The nanobody covers a largely helical surface of LYR motif-containing protein 2 from Bdelloidea, where aromatic and aliphatic side chains are bordered by charged ones. All structures and binding outcomes described here are computed, and none has been measured in an assay.

Target sequence: MNQLSLKHFIVRSQVVALYRDIMRTLLKIDDQDYRKEMREWARTEFNRCRKLTDLGEIRTQVALGRRHLNELKLTMQMAS

Starting nanobody: EVQLVESGGGLVQAGGSLRLSCVASGISSLKYWAAWYRQPPGNERDWVATIVSKNTAYADSVKGRFTVSRDNAKNTLYLQMNSLEPEDTATYYCWDFRNRIWGQGTLVTVSS

In silico complex, binder last:
Amino acid sequence: MNQLSLKHFIVRSQVVALYRDIMRTLLKIDDQDYRKEMREWARTEFNRCRKLTDLGEIRTQVALGRRHLNELKLTMQMAS
Amino acid sequence: EVQLVESGGGLVQAGGSLRLSCVASGISSLKYWAAWYRQPPGNERDWVATIVSKNTAYADSVKGRFTVSRDNAKNTLYLQMNSLEPEDTATYYCWDFRNRIWGQGTLVTVSS
């Protein structure tokens, strides 16, 4: 009962945090057209993840997203 | 529908070089955010390299040996692999972040 509601809350909070971090990282892209396309991708992905209802699938998507975010962060750091 | 096709794999001696290509048909993320991954036999898919705009990054195991690049006019992503080692043996994939699809992969076998 309470544990399932807590698990849903935690997982949804992780999705929000992930996509906020992605958006913050995308602000580092200098090219305005690239930045616009990447932000639209991130918004689409966020909305897709919000529609998921299975906790296992949501956890998988958060984990994959965190890996991709780390790769993106490395790419933006190496350029600077 | 969007398809990714990797090519350029093959059998090569250690120390050799190969150039992989990934061509996208349709609307993809290759010209914005593109990445190469590889899957060694019996193992999970590992990140190899990423390119975003003019920025690139590489996994530690391939730094200095591999170079990612792209030709946006041809909708093509490249991976130049130099100084190949047996540990580089894997099926190489490009990943389309927009459509969340993999290509079918291109096998690279590096013999000792």

Residues are numbered sequentially along each chain, not by an antibody scheme. At the start, the binder's Trp33, in CDR1, sits against the target's Met38, Trp41, His68 and Leu72. CDR2 lies along the helical stretch around the target's Thr75, and the binder's framework residues Tyr37 and Trp47 meet the target's Glu71. CDR3 reaches the target's Trp41, His68, Glu45 and Arg48. All substitutions are in the binder, and each mutant is built on and compared with the baseline, the best design up to that point.

Thr50Asp is predicted to be very harmful. The original threonine, in CDR2, only grazes the target's Glu71 and Thr75, and with aspartate the nanobody has no reliable placement on the target. A likely reason is that the new carboxylate would sit near that of Glu71, where it would be both repelled and partly shielded from water.

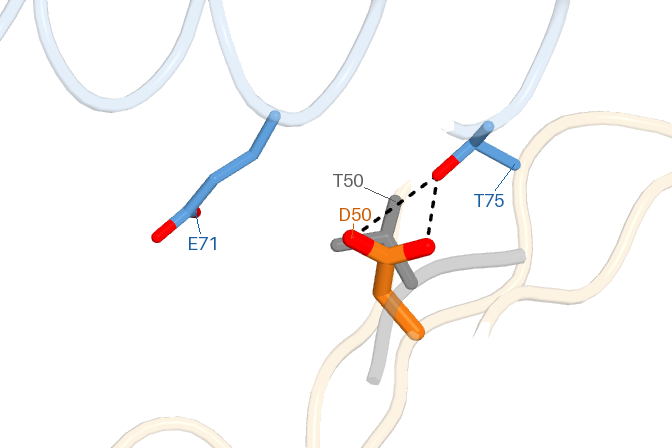
Thr50Asp beside the target's Glu71 and Thr75, with the old side chain in gray, the new one in orange and target residues in blue. The close-ups each come from a single predicted structure, whose polar contacts are dashed; a bond that most other predictions lack is treated as absent in the text.

With Arg100Glu, computed binding goes down sharply. This CDR3 arginine forms a salt bridge with the target's Glu45, hydrogen-bonds to its Gln61 and lies against its Arg48 despite their like charges. The mutant has no dependable bound structure. Glutamate might seem a good partner for Arg48, but the result suggests that pairing with Glu45 matters more.

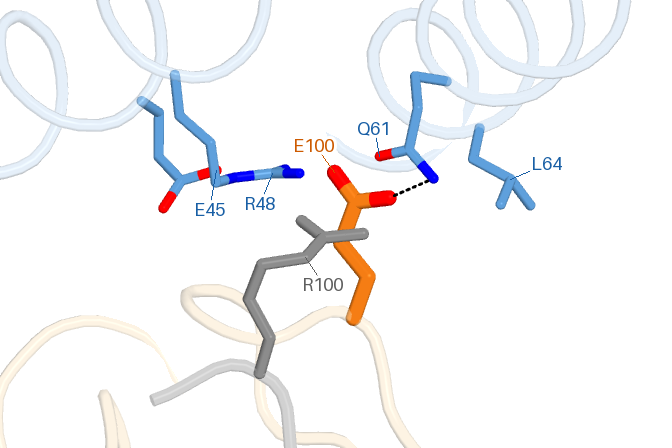
Arg100Glu with the target's Glu45, Arg48, Gln61 and Leu64.

Val52Ile + Asn55Gly is a poorer predicted binder. In CDR2, Val52 rests against the target's Ile29, Leu72 and Thr75, and Asn55 against its Thr75 and Ala79. The pair adds a carbon at one site and removes the side chain at the other. How the mutant docks is uncertain, so the loss cannot be traced to either change.

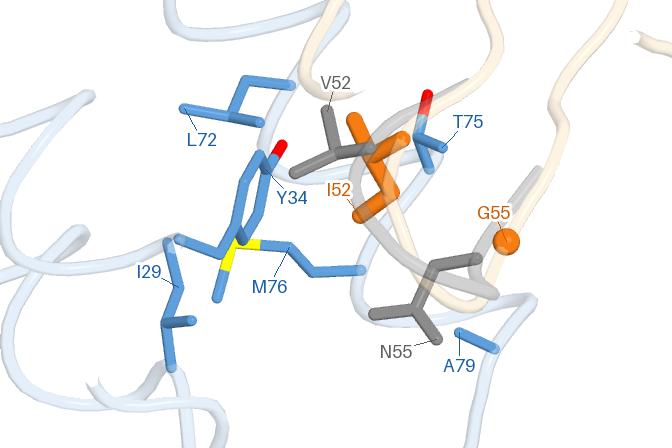
Val52Ile + Asn55Gly near the target's Ile29, Leu72, Thr75 and Ala79.

Tyr32Pro + Thr50His + Arg98Gly + Arg100Glu gives a large predicted loss. The binder's Tyr32 normally lies against the target's Tyr34 and Glu37, while its Thr50 and Arg98 make only glancing contact. No convincing complex emerges. The charge reversal at position 100 is already damaging alone, so this mutant says little about the other three substitutions.

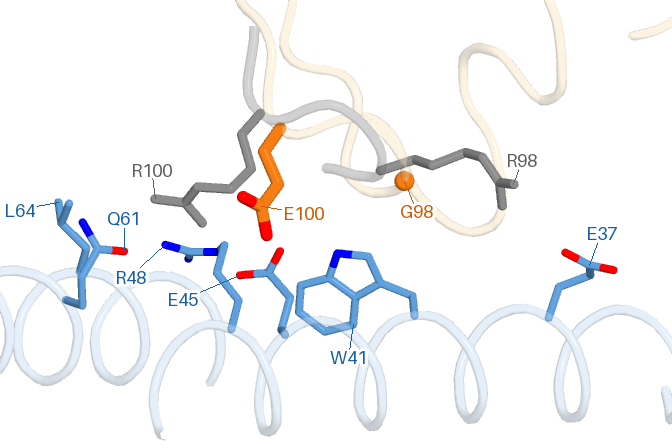
Arg100Glu and Arg98Gly laid onto the baseline's pose, near the target's Glu37, Trp41, Glu45 and Arg48.

Tyr32Glu + Val52Trp is predicted to weaken binding greatly. The mutant cannot be placed with confidence, and either change could be responsible. Glutamate replaces an aromatic ring with a negative charge next to the target's Glu37, and tryptophan may be too large for the space valine fills beside the target's Ile29 and Leu72.

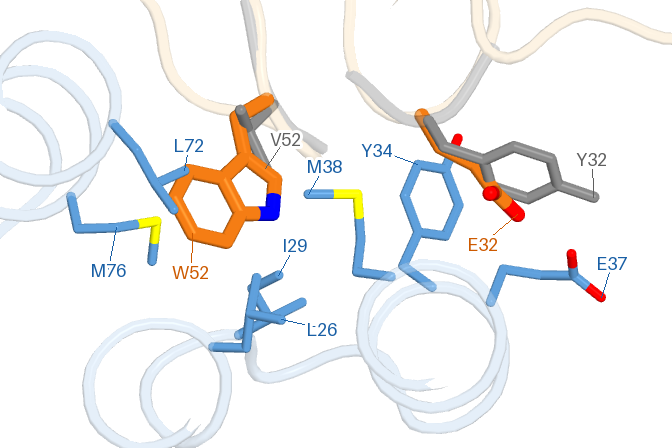
Val52Trp and Tyr32Glu laid onto the baseline's pose, with the target's Ile29, Tyr34, Glu37 and Leu72.

Thr50Ser + Ala57Gly is a much better predicted binder and becomes the baseline. Each substitution removes a methyl group from CDR2. Ser50 now rests against the target's Thr75, which threonine only brushed, while Gly57 gives up most of alanine's contact with the target's Leu74 and Thr75. Smaller residues may let this face of the nanobody settle more comfortably on the helix, although their separate contributions are unknown.

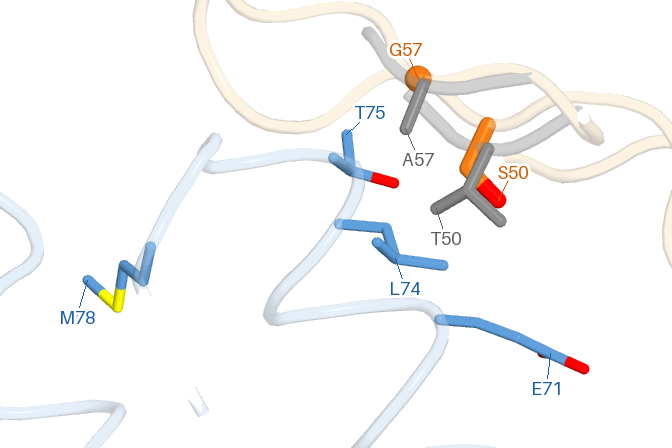
Thr50Ser + Ala57Gly facing the target's Glu71, Leu74 and Thr75.

Tyr32Leu is predicted to be helpful and is carried forward. Leucine keeps tyrosine's contacts with the target's Tyr34 and Glu37, and position 32 gains a backbone hydrogen bond to Tyr34. Since that bond comes from the main chain, the smaller hydrophobic side chain probably helps by letting CDR1 sit a little differently.

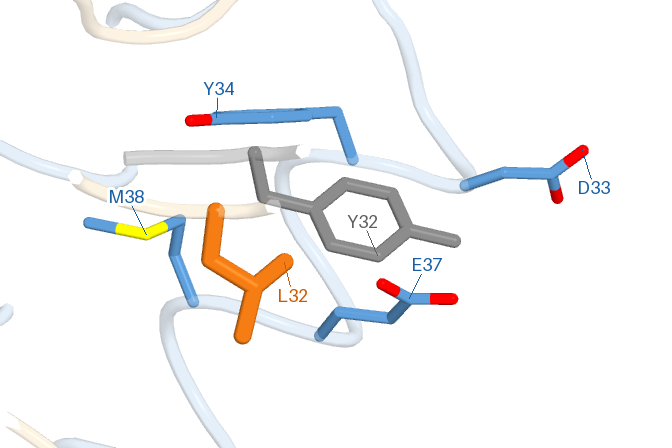
Tyr32Leu with the target's Tyr34, Glu37 and Met38.

For Lys31Ser + Ile51Leu + Thr56Pro + Gly57Tyr, computed binding falls steeply. All four original residues touch the target only lightly, Lys31 at its Tyr34 and the other three around its Thr75. The mutant has no trustworthy docking arrangement. Tyrosine could crowd the target helix at position 57 and proline could distort CDR2, a reminder that light contact need not mean spare room.

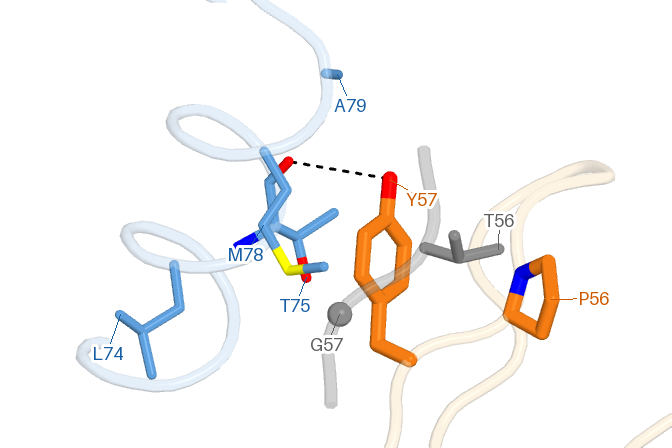
Gly57Tyr and Thr56Pro near the target's Leu74, Thr75, Met78 and Ala79.

Trp33Arg + Gly57Ala + Arg98Gly + Arg100Gln is predicted to be severely harmful. Its bound position is unresolved, but two changes are strong suspects. Arginine at 33 puts a charge where the indole ring meets the target's Met38, Trp41, His68 and Leu72, and neutral glutamine at 100 cannot form the salt bridge with the target's Glu45. Neither is tested separately here.

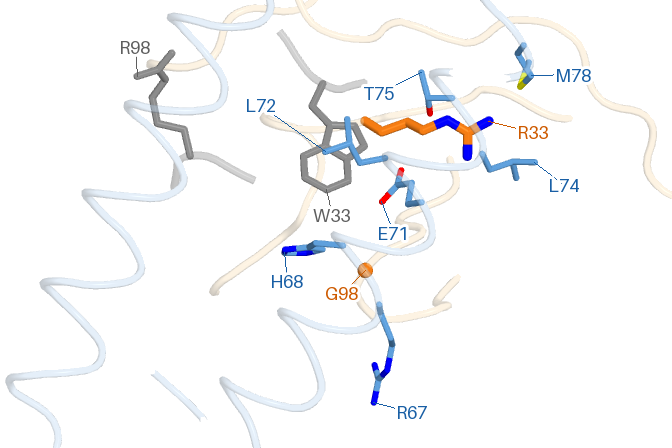
Trp33Arg and Arg98Gly, with target residues including His68, Glu71 and Leu72.

Val52Ile + Arg98Lys brings a predicted loss. In this baseline Val52 contacts the target's Leu72, Thr75 and Met76, whereas isoleucine keeps only the first two. Lys98, like arginine, just skims the target's Trp41. A new hydrogen bond from the binder's Tyr37 to the target's His68 hints at a shift in seating and brings no net benefit.

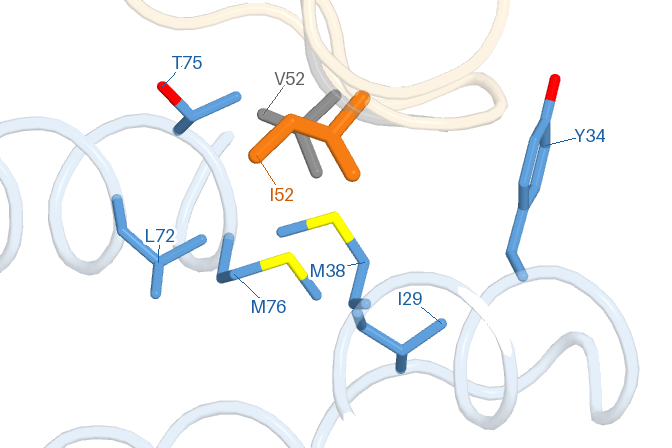
Val52Ile among the target's Leu72, Thr75 and Met76.

Gly57Ser + Arg100Asp is a far poorer predicted binder. Serine adds a side chain facing the target's Leu74 and Thr75, and aspartate replaces the positive partner of the target's Glu45 with a short acid. No reliable complex is found. The charge reversal recalls Arg100Glu and could be enough to explain the result.

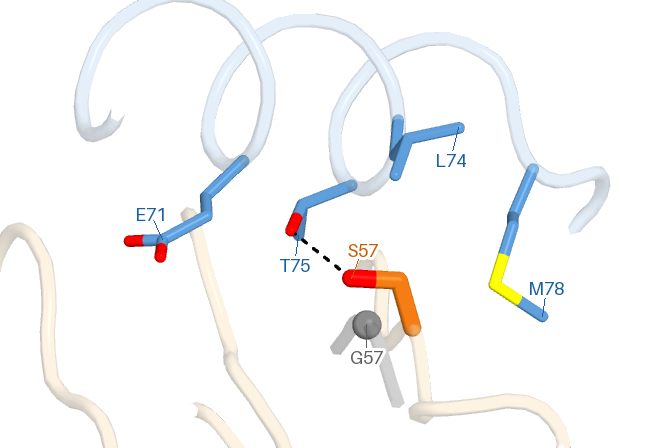
Gly57Ser beside the target's Glu71, Leu74, Thr75 and Met78.

Asn55Ala + Arg100Lys is predicted to weaken binding. Ala55 still touches the target's Thr75 but exchanges its Met76 for its Ala79. Lys100 preserves the salt bridge with the target's Glu45, yet loses arginine's hydrogen bond to Gln61 and its packing against Arg48. Arginine's broad guanidinium group may therefore offer more than charge, though the change at 55 could share the blame.

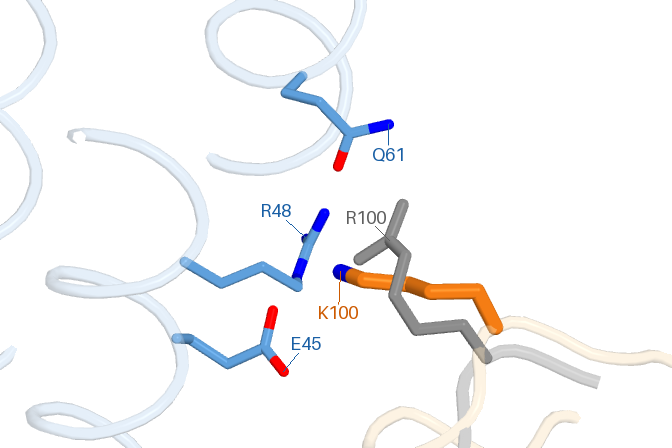
Arg100Lys with the target's Glu45, Arg48 and Gln61.

With Val52Ile alone, computed binding goes down. Contact with the target's Met76 is again lost, and the binder's Tyr37 again hydrogen-bonds to the target's His68. This substitution is thus sufficient for a loss without Arg98Lys. In this baseline, the extra carbon seems to disturb the fit of CDR2.

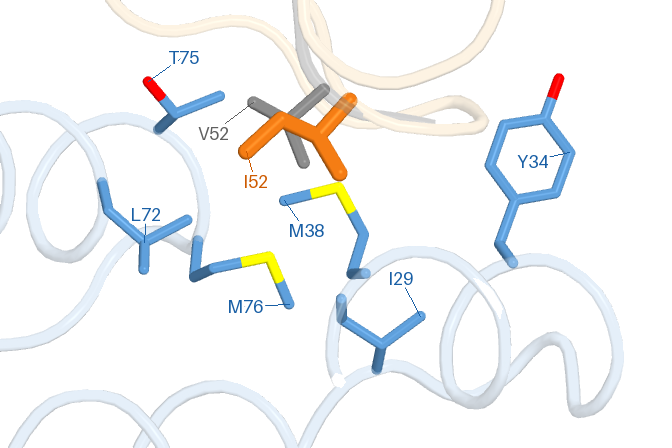
Val52Ile with the target's Met38, Leu72, Thr75 and Met76.

Arg100Asp by itself produces a large predicted loss. Aspartate makes no lasting contact with the target, so the links to Glu45, Arg48 and Gln61 all go. The damage spreads: the binder's Phe97 loses its backbone hydrogen bond to the target's Trp41 and its contact with His68, and the binder's Trp33 also comes away from Trp41. New contacts, including a salt bridge from the binder's Arg98 to the target's Glu37, do not compensate. Arg100 appears to help hold CDR3 in place.

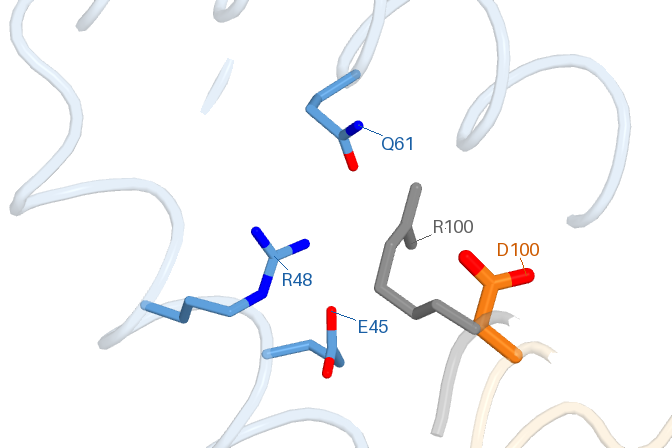
Arg100Asp near the target's Glu45, Arg48 and Gln61.

Leu32Gln + Ser50Val + Ser53Asn + Phe97Lys is predicted to be highly harmful. Leu32 and Ser53 both engage the target's Tyr34, Ser50 meets its Thr75, and Phe97 lies against its Trp41 and His68. The mutant's placement is unclear. Making two hydrophobic contacts polar or charged is a plausible cause, as is restoring a branched side chain at 50.

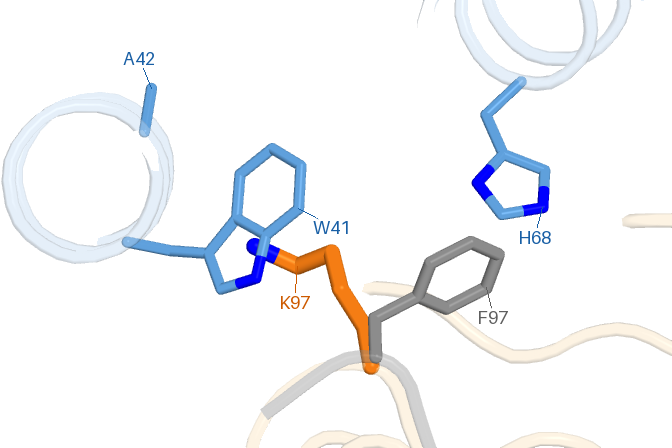
Phe97Lys laid onto the baseline's pose, beside the target's Trp41, Ala42 and His68.

Under Ser50Asn + Gly57Ser, computed binding drops a long way. Asn50 hydrogen-bonds to the target's Thr75 and to the backbone of its Glu71, and Ser57 lies against Leu74 and Thr75 and also bonds to the latter. Meanwhile the binder's Tyr37 stops packing against Glu71. The added hydrogen bonds apparently fail to pay for the bulk and for burying more polar groups, which fits a tight space at these two positions.

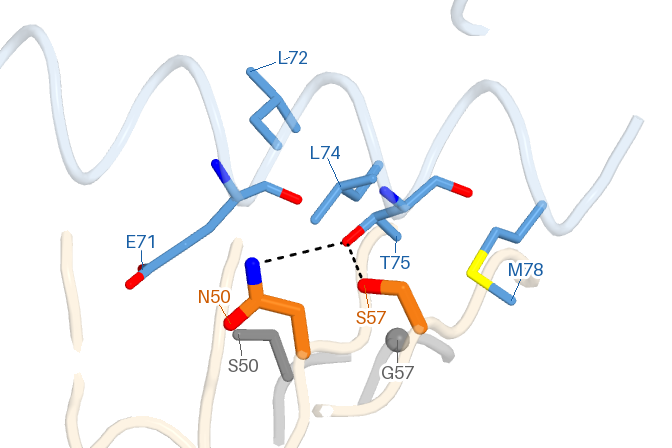
Ser50Asn + Gly57Ser against the target's Glu71, Leu74 and Thr75.

Ser53Arg + Arg98Gly is predicted to be harmless but no improvement, so the baseline stays. Arg53, in CDR2, keeps serine's packing and backbone hydrogen bond with the target's Tyr34 and adds a salt bridge to Asp31 in a target loop. Gly98 makes only faint contact, as arginine did. The new bridge may be worth little at this edge of the interface, or its benefit may be offset by the glycine.

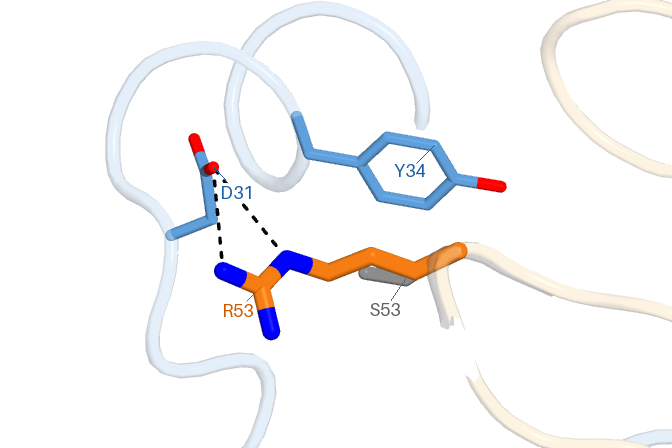
Ser53Arg with the target's Asp31 and Tyr34.

Ala34Met + Val52Ile + Ser53Lys + Asn55Gly is predicted to strengthen binding and becomes the baseline. Lys53 forms a salt bridge with the target's Asp31 while holding on to its Tyr34. Ile52 now touches the target's Leu72, Thr75 and Met76 together, and Gly55 largely withdraws from the surface. The binder's Met34, like alanine before it, has no steady target contact, so any effect is presumably indirect. Elsewhere, the binder's Leu32 reaches the target's Trp41, and its Arg98 pairs with the target's Glu37. No single substitution can take the credit, and the presence of the previously unfavorable pair at 52 and 55 shows how much context matters.

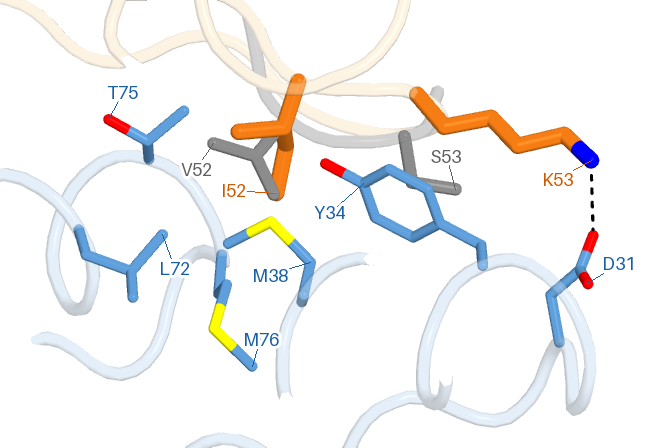
Val52Ile and Ser53Lys with the target's Asp31, Tyr34, Leu72, Thr75 and Met76.

Ile52Val leaves computed binding about the same, and isoleucine is retained. Valine touches the target's Thr75 but no longer its Leu72 or Met76. The contacts do not explain why this costs so little, but the result suggests that the preceding gain does not depend on Ile52.

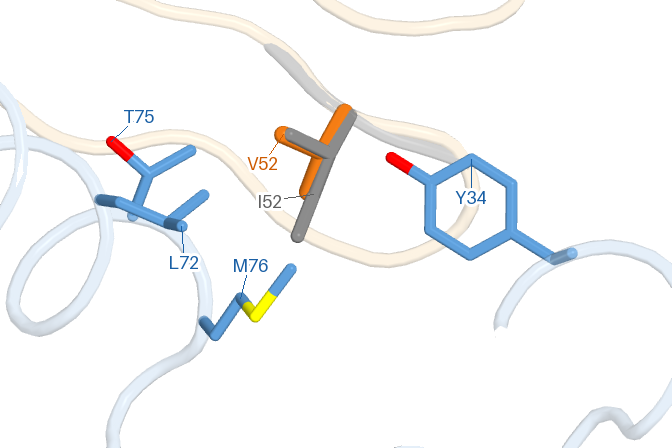
Ile52Val beside the target's Leu72, Thr75 and Met76.

The best design overall carries Tyr32Leu + Ala34Met + Thr50Ser + Val52Ile + Ser53Lys + Asn55Gly + Ala57Gly. It is a far better predicted binder than the starting nanobody, and its interface is modelled with confidence.

Final nanobody: EVQLVESGGGLVQAGGSLRLSCVASGISSLKLWMAWYRQPPGNERDWVASIIKKGTGYADSVKGRFTVSRDNAKNTLYLQMNSLEPEDTATYYCWDFRNRIWGQGTLVTVSS

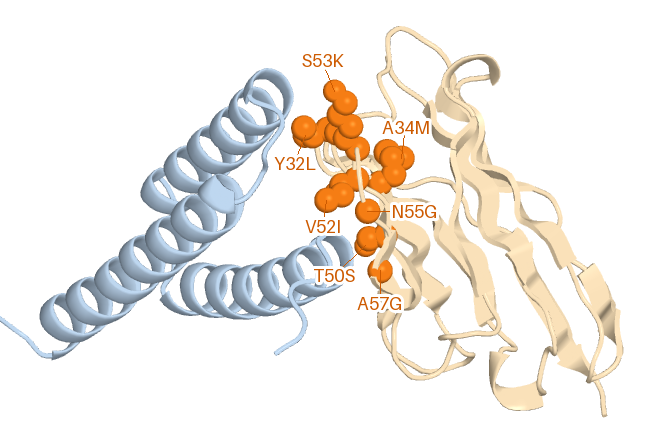
The whole final complex, with the target in pale blue, the binder in pale orange and side chains that differ from the start as orange spheres.

Taken together, the predictions favor a hydrophobic center: the binder's Leu32, Trp33 and Phe97 cover the target's Tyr34, Met38, Trp41, His68 and Leu72, with backbone hydrogen bonds to Tyr34 and Trp41. Leucine is preferred to tyrosine at 32, while the case for Trp33 and Phe97 rests on their contacts and on mutants with several substitutions. Along the target's Glu71, Leu74 and Thr75, the predictions favor serine at binder position 50 together with glycine at 57, flanked by the unchanged framework residues Tyr37 and Trp47. Position 52 suits a modest aliphatic side chain, with valine doing as well as isoleucine or better, depending on its surroundings.

At the rim, the predictions favor positive binder residues opposite the target's acids, most clearly Arg100 against Glu45. Lys53 against Asp31 and Arg98 against Glu37 follow the same pattern, with weaker evidence. The changes to avoid are an acid at binder position 100 or 50 and, less certainly, added bulk at 50 and 57 or a charge in the hydrophobic center. Extra hydrogen bonds near the target's Thr75 do not by themselves make a better predicted binder.